# Minibinder variants against 3-carboxy-cis,cis-muconate cycloisomerase

The starting design was a 71-residue minibinder that laid two helices across a largely helical surface of its target, 3-carboxy-cis,cis-muconate cycloisomerase. All structures and effects on binding described here came from computational prediction, not from laboratory tests.

Target sequence: MSSTSTCRVTTKPCSSTSEHMTVSPFDHPLLSGLLGDEETARQFSADAELAAMLAFERALAEAEAGEGVIGREAADAIVAALASFEPDVAALRNAVARDGVVVPELVRQLRSAVGAPHGDKVHFGATSQDVVDTALVLRLKPVVERLDALLAEAAAKLAAVEKRFGARPLMGRTRMQAAIEITVADRVRAWREPVERNRARLAAIRHELLVVQFGGAAGTLEKLGDKALAVRKSQAEKLGLYDAPQWHSQRDRLADFAGLLSLITGSLGKFGQDVALMAQDGSEIALAGGGGSSAMPHKQNPVAAEVLVTLARFNATQLSGMHHALVHEQERSGSAWTLEWLLLPQMAVAAAAALRQAAALAGQIESIGARPGN

Starting design: GSNATDEFGERSIDAMLRDADAQYVVAMRNADANGEDPDDIRRRYRKRRASVLSNAQFFLALMRRFQRKRQ

Co-folded model of the target and the binder:
Amino acid sequence: MSSTSTCRVTTKPCSSTSEHMTVSPFDHPLLSGLLGDEETARQFSADAELAAMLAFERALAEAEAGEGVIGREAADAIVAALASFEPDVAALRNAVARDGVVVPELVRQLRSAVGAPHGDKVHFGATSQDVVDTALVLRLKPVVERLDALLAEAAAKLAAVEKRFGARPLMGRTRMQAAIEITVADRVRAWREPVERNRARLAAIRHELLVVQFGGAAGTLEKLGDKALAVRKSQAEKLGLYDAPQWHSQRDRLADFAGLLSLITGSLGKFGQDVALMAQDGSEIALAGGGGSSAMPHKQNPVAAEVLVTLARFNATQLSGMHHALVHEQERSGSAWTLEWLLLPQMAVAAAAALRQAAALAGQIESIGARPGN
Amino acid sequence: GSNATDEFGERSIDAMLRDADAQYVVAMRNADANGEDPDDIRRRYRKRRASVLSNAQFFLALMRRFQRKRQ
Repeated sequence: MSSTSTCRVTTKPCSSTSEHMTVSPFDHPLLSGLLGDEETARQFSADAELAAMLAFERALAEAEAGEGVIGREAADAIVAALASFEPDVAALRNAVARDGVVVPELVRQLRSAVGAPHGDKVHFGATSQDVVDTALVLRLKPVVERLDALLAEAAAKLAAVEKRFGARPLMGRTRMQAAIEITVADRVRAWREPVERNRARLAAIRHELLVVQFGGAAGTLEKLGDKALAVRKSQAEKLGLYDAPQWHSQRDRLADFAGLLSLITGSLGKFGQDVALMAQDGSEIALAGGGGSSAMPHKQNPVAAEVLVTLARFNATQLSGMHHALVHEQERSGSAWTLEWLLLPQMAVAAAAALRQAAALAGQIESIGARPGN
Repeated sequence: GSNATDEFGERSIDAMLRDADAQYVVAMRNADANGEDPDDIRRRYRKRRASVLSNAQFFLALMRRFQRKRQ
């Protein structure tokens, strides 16, 4: 429907025309099967973000009631309203354009949905960044689990290539010139071991990355008084997150995660580049199931290998932006924080897509190394 | 939902529970060294796991409702 069936003379913008416009290949209807990962991208959807924000508010109300900051009746009213809440997305979009964040309008809608006398207890002691950052981290949890599973699968596929073909001779190449004979195992080890190390790095960062954000207006939780730390701990436990002091302007955890996303894609780019070069020569590798050629039906294009190189270069470029975002002025930066919104979701989707392509590429290797009797 | 939506939901719940399950395994392994009663560890784990599961199910229910609204 290209028409404006929902776009008439109203006070709300028509959302149907913007749903089909995309500048991102990661959610492009034609390109995302090649360059994206639907499961990872879904965690960064507006639906997932809003659901995670409501989960923050639910857990906050329950934690505050448990510590006596708000009454039990207020928490019960809030939880009931959240369970049936229907967001006015058009109003949220307009408010983002005005406020730079969605949370002020979301909280207004939630307070209205709860109604008197308990509506004012929604979001008590929290600030917009608490909601946005915690919602991000909640969604990064399943992203990390998916990346771990994909890393394991890629490593296993490379190990299988090594097991099947590892003893075969292969021309060692240094600075792109023939050097001395090595084995397929020597080359595949160079592809597999960084994947295994990156999986270990991912496991190691979980407790630093998957941390609740709860600091209030200026990071002091002044409205909660003596109960502040108990509420934060209780909320983190209810959300299945780690507890730590607020990190509004301390963005090193996110930059570190982005660095790992780039290490993952960079390591796979090395694998992709080697395979593409071997496929160009053709004497030491045979690939199946690659990109078809309309002109040469016996020729396999190394599409997965090319994508690995592309995504490696994409994440290396975007990583500099995540490092720029470390420069957070004072208690809260708007510009550095907003830059993270542009970069981190795409970097995570690119890493997942690269891991899927790496597993596929490894599975496409029908043979590798010098054939017997040569 | 679809089979793809059901699989996504199951994987998301498993992911959300994984840290609680891992912490339980470590706590039980260290129970003697820490002088803790294993029954107390099991009780705390069941309570924590139930709370995490409740929030995970709430999250997924909202995701599904928001998706149906847009369709």

The binder's first helix formed salt bridges with target Glu39, Lys141, Glu145 and Arg206. Its second helix set nonpolar side chains against target Ala51, Leu54, Ala55 and their neighbors. Each variant was made from, and compared with, the best design so far, called the reference.

1. The first helix received glutamate in place of Phe8 and aspartate in place of Gln23. Phe8 had rested on target Glu39, Arg42 and Gln43, while Gln23 had grazed target Tyr242. The pair was predicted to make the binder more potent, and this variant became the reference. Glu8 formed a salt bridge with target Arg42, despite the like charge of Glu39 nearby, and Asp23 hydrogen-bonded to Tyr242. Either polar contact could have supplied the gain.

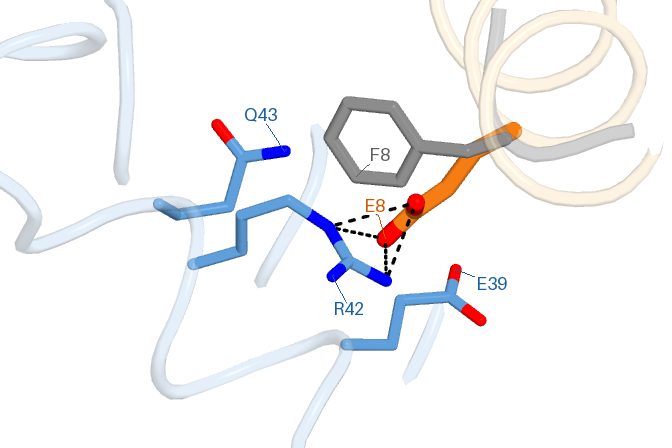
Glutamate (orange) in place of binder Phe8 (gray), with target Glu39, Arg42 and Gln43 in blue. Here and below, any dashes link polar atoms that lie close in one sampled model; the text counts only contacts that most of the models share.

2. Asparagine went in place of Asp19, a first-helix residue that had made salt bridges with target Lys141 and Arg206 and lain against Tyr242. The computed effect on binding was a reduction, and the reference stood. Asn19 only brushed Arg206. Since asparagine is about the same size but neutral, the negative charge was probably what mattered.

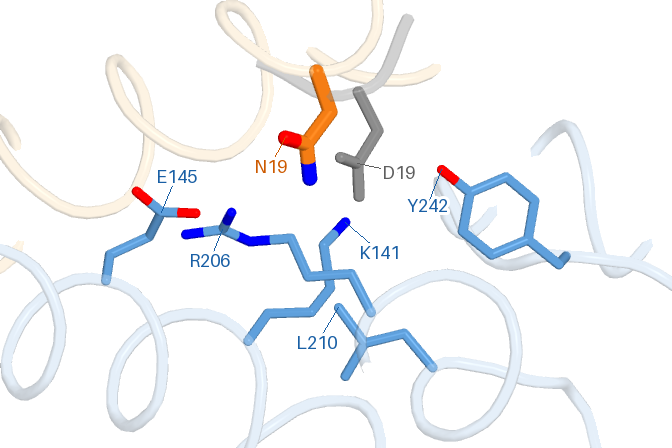
Asparagine in place of binder Asp19, near target Lys141, Arg206 and Tyr242.

3. This variant had glutamate in place of Asp23, the partner of target Tyr242, and glutamine in place of Phe58, which had reached from the second helix to target Leu54, Ala55, Arg58 and Leu82. Following these changes, the modelled complex was far less stable, and neither was kept. No reliable pose emerged. Putting a polar amide on a mostly hydrophobic patch was a plausible cause, though the longer acid at 23 may have contributed.

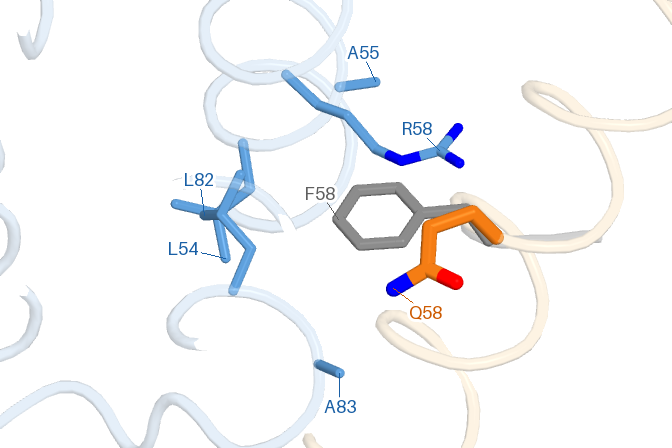
Glutamine in place of binder Phe58, with target Leu54, Ala55, Arg58 and Leu82.

4. Lysine was put in place of Asp19, which had paired with target Lys141 and Arg206, and isoleucine in place of Phe58, which had covered the patch around target Leu54. The predicted effect was strongly unfavorable for binding, so the reference remained. The binder could not be placed with confidence. Lysine may have been repelled by the two basic residues, and isoleucine may have filled the ring's space poorly.

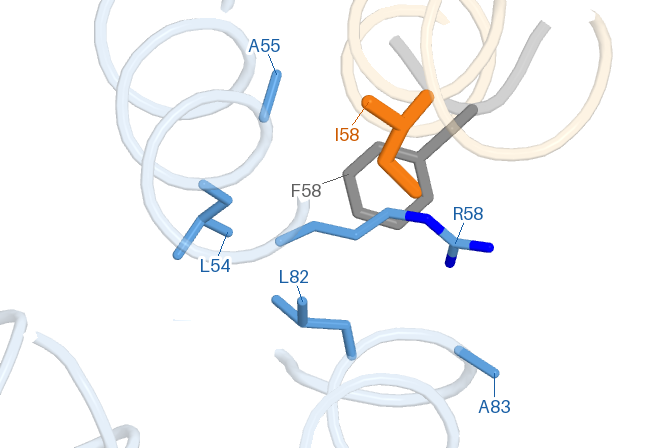
Isoleucine in place of binder Phe58, with target Leu54, Ala55, Arg58 and Leu82.

5. The changes were arginine in place of Met16 and alanine in place of Arg65. In the first helix, the backbone of Met16 had hydrogen-bonded to target Lys141. In the second, Arg65 had bonded to the backbone of target Ala83 and Phe85, touched Ser84 and paired with Glu86. The expected affinity trailed that of the reference by a wide margin, and both changes were dropped. The pose was uncertain, but alanine could not have made arginine's side-chain bonds, and Arg16 may have brought positive charge too near target Lys141.

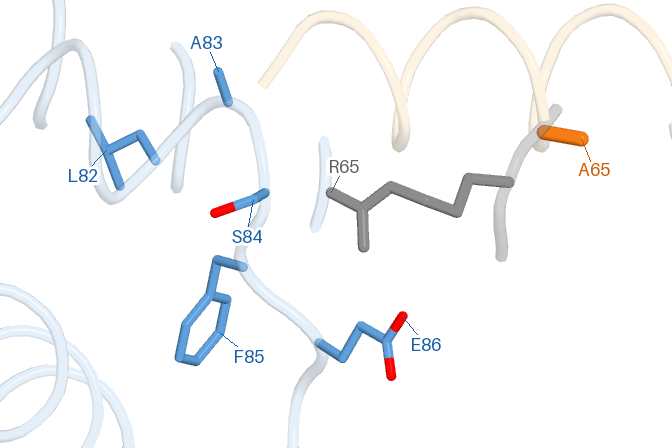
Alanine in place of binder Arg65, beside target Ala83, Ser84, Phe85 and Glu86.

6. The binder's N-terminal loop took leucine in place of Asn3 and isoleucine in place of Ala4. Neither old residue had held a lasting contact with the target. The pair was predicted to render the binder far more potent and was carried forward. Ile4 settled against target Arg42, which Leu3 just reached, and binder Ser2 gained hydrogen bonds to target Glu38 and Arg42. The larger side chains together seemed to anchor a previously unengaged loop.

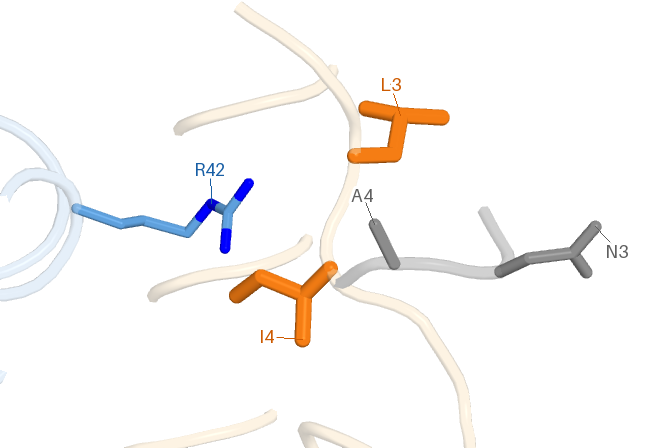
Leucine and isoleucine in place of binder Asn3 and Ala4, near target Arg42, with the old binder laid onto the new pose.

7. Phenylalanine went in place of Ser12, which had made no consistent target contact from the first helix. The computed effect on binding was an improvement, and the change entered the reference. The ring lay against target Pro142. This added nonpolar contact apparently outweighed a few losses elsewhere, including a hydrogen bond from binder Ser2 to target Arg42.

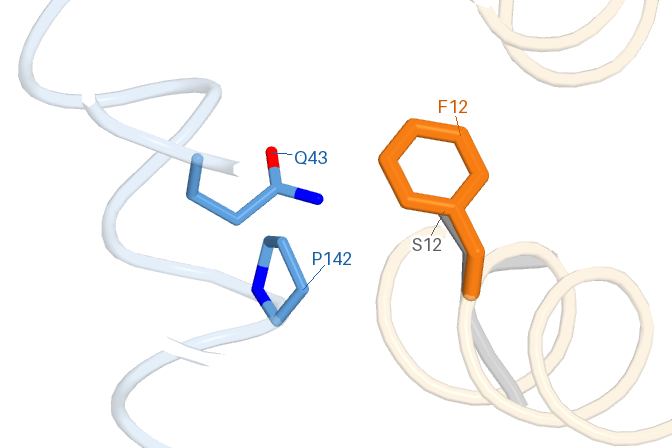
Phenylalanine in place of binder Ser12, with target Gln43 and Pro142.

8. This variant carried valine in place of Ile4 and histidine in place of Phe12, residues that had rested on target Arg42 and Pro142, respectively. The modelled complex was less stable, and the reference was retained. Val4 scarcely reached Arg42, while His12 stayed on Pro142 and added a hydrogen bond to target Gln43. The shorter side chain, the more polar ring or both may have cost more than that bond returned.

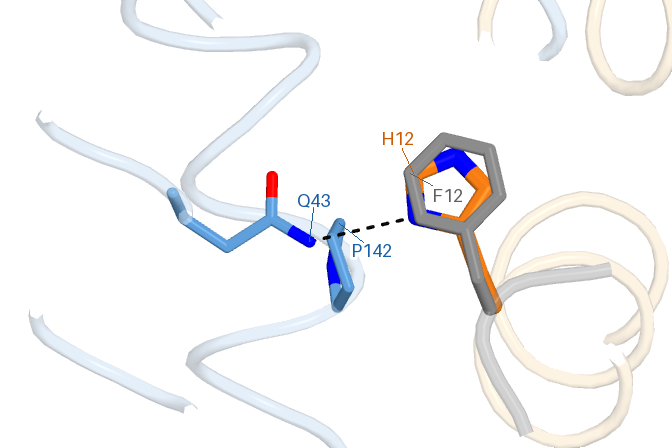
Histidine in place of binder Phe12, with target Gln43 and Pro142.

9. Valine was put in place of Ser51, a second-helix residue lying against target Lys238. The predicted effect was roughly neutral for binding, and serine was kept. Val51 met the same lysine and found no new partner, which probably explained the small difference.

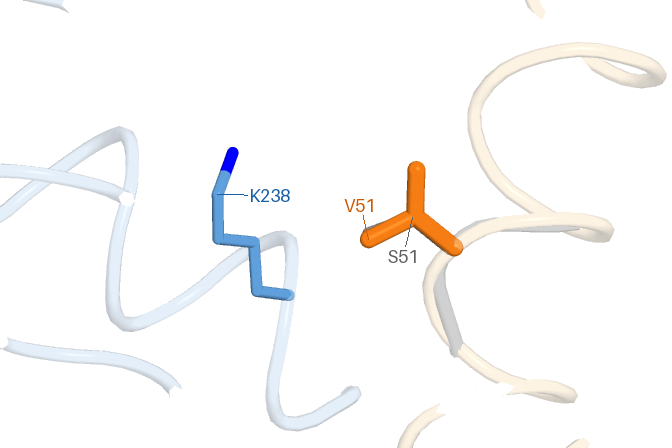
Valine in place of binder Ser51, beside target Lys238.

10. Tyrosine went in place of Phe12, which had sat on target Pro142, and lysine in place of Arg65, which had engaged target Ala83 through Glu86. The expected affinity fell short of the reference's, and neither change was adopted. Tyr12 still met Pro142. Lys65 kept both hydrogen bonds to the target backbone but lost the Ser84 contact and the Glu86 salt bridge. Arginine's broader head may have suited this stretch better, although the tyrosine hydroxyl could also have been responsible.

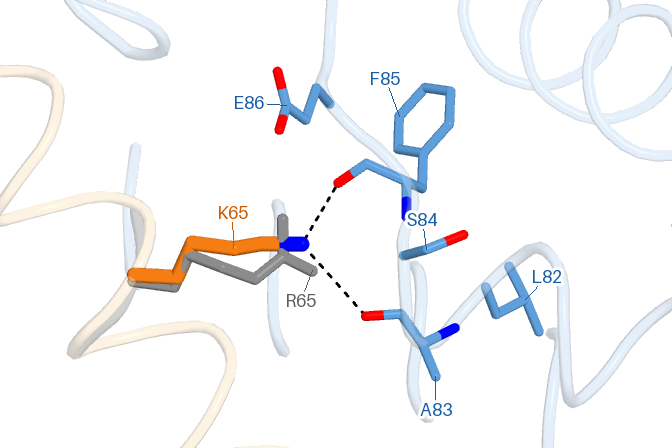
Lysine in place of binder Arg65, beside target Ala83, Ser84, Phe85 and Glu86.

11. The changes were phenylalanine in place of Met16, which had contacted target Lys141, and valine in place of second-helix Leu62, which had covered target Ala51 and Leu54. The binder was predicted to be about equally potent, leaving the reference unchanged. Phe16 added contacts with target Leu138 and Pro142, whereas Val62 lost Leu54. A gain may have offset a loss, or neither change may have mattered much.

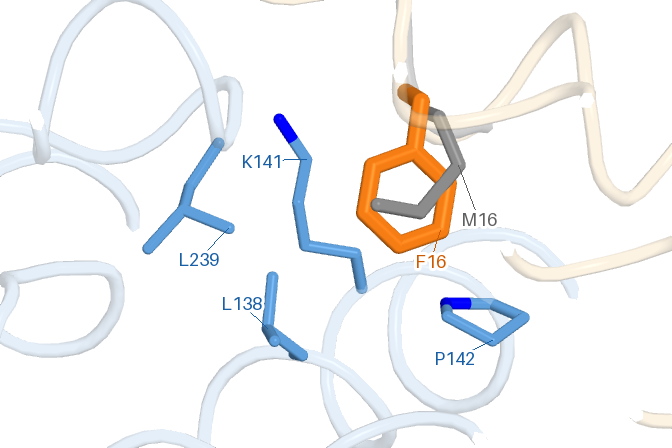
Phenylalanine in place of binder Met16, with target Leu138, Lys141 and Pro142.

12. The second helix received tryptophan in place of Phe59, which had nestled among target Ala51, Ala52, Ala55 and Leu138. The computed effect on binding was a reduction, so phenylalanine stayed. Trp59 gave up Ala55 and reached target Arg139, suggesting that the larger ring fitted this alanine-lined surface less well.

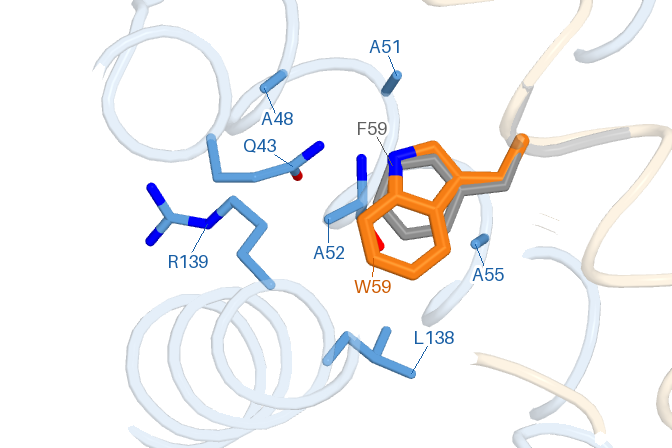
Tryptophan in place of binder Phe59, with target Ala51, Ala52, Ala55, Leu138 and Arg139.

13. Tryptophan went in place of both Met63 and Phe66, late in the second helix. Met63 had touched target Ala48 and Ala51, and Phe66 had met target Asp47, Leu50, Ala51, Leu54 and Pro87. The modelled complex was about as stable as before, and the changes were not carried forward. Trp63 spread over target Arg42, Gln43, Asp47 and Ala48, and Trp66 hydrogen-bonded to the backbone of target Phe85. Binder Ile4 lost its contact with Arg42, however, so the bulkier rings may merely have traded one interaction for another.

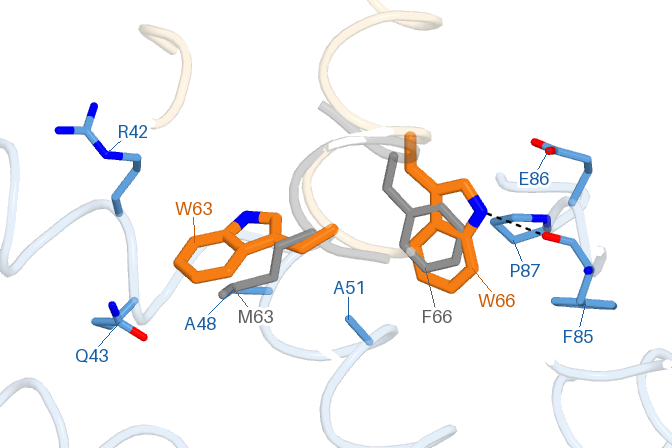
Tryptophan in place of binder Met63 and Phe66, with target Arg42, Gln43, Ala51, Phe85 and Pro87.

The best design overall was variant 7, which carried Leu3, Ile4, Glu8, Phe12 and Asp23 and was predicted to bind far better than the start.

Final design: GSLITDEEGERFIDAMLRDADADYVVAMRNADANGEDPDDIRRRYRKRRASVLSNAQFFLALMRRFQRKRQ

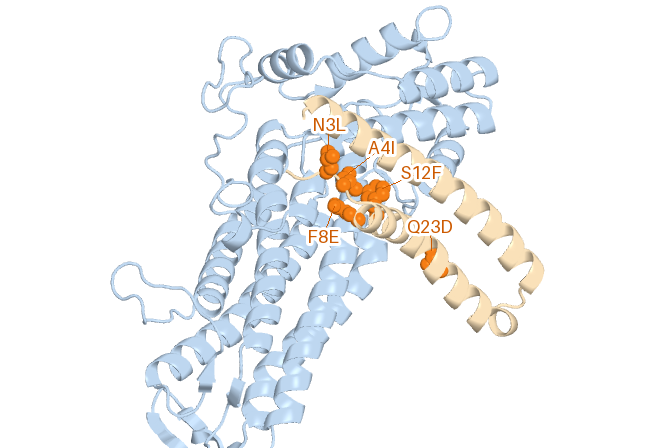
The final complex, with the target in pale blue, the binder in pale orange and the side chains that differ from the start as orange spheres.

On the binder's first helix, the predictions favored a negative charge at 19, facing target Lys141 and Arg206, and phenylalanine at 12, over target Pro142. They also favored two pairs whose members were introduced together: Glu8 with Asp23, and Leu3 with Ile4 in the loop beside target Arg42. On the second helix, phenylalanine was preferred to tryptophan at 59. Variants with two changes suggested keeping Phe58 on the hydrophobic patch and Arg65 along target Ala83 to Glu86. Binder positions 51, 62, 63 and 66 tolerated the changes tried without a predicted gain, as did phenylalanine at 16. The predictions argued most directly against neutralizing Asp19 or enlarging Phe59 to tryptophan, and less certainly against a non-aromatic residue at 58, a shorter side chain at 4 or 65, or a more polar ring at 12.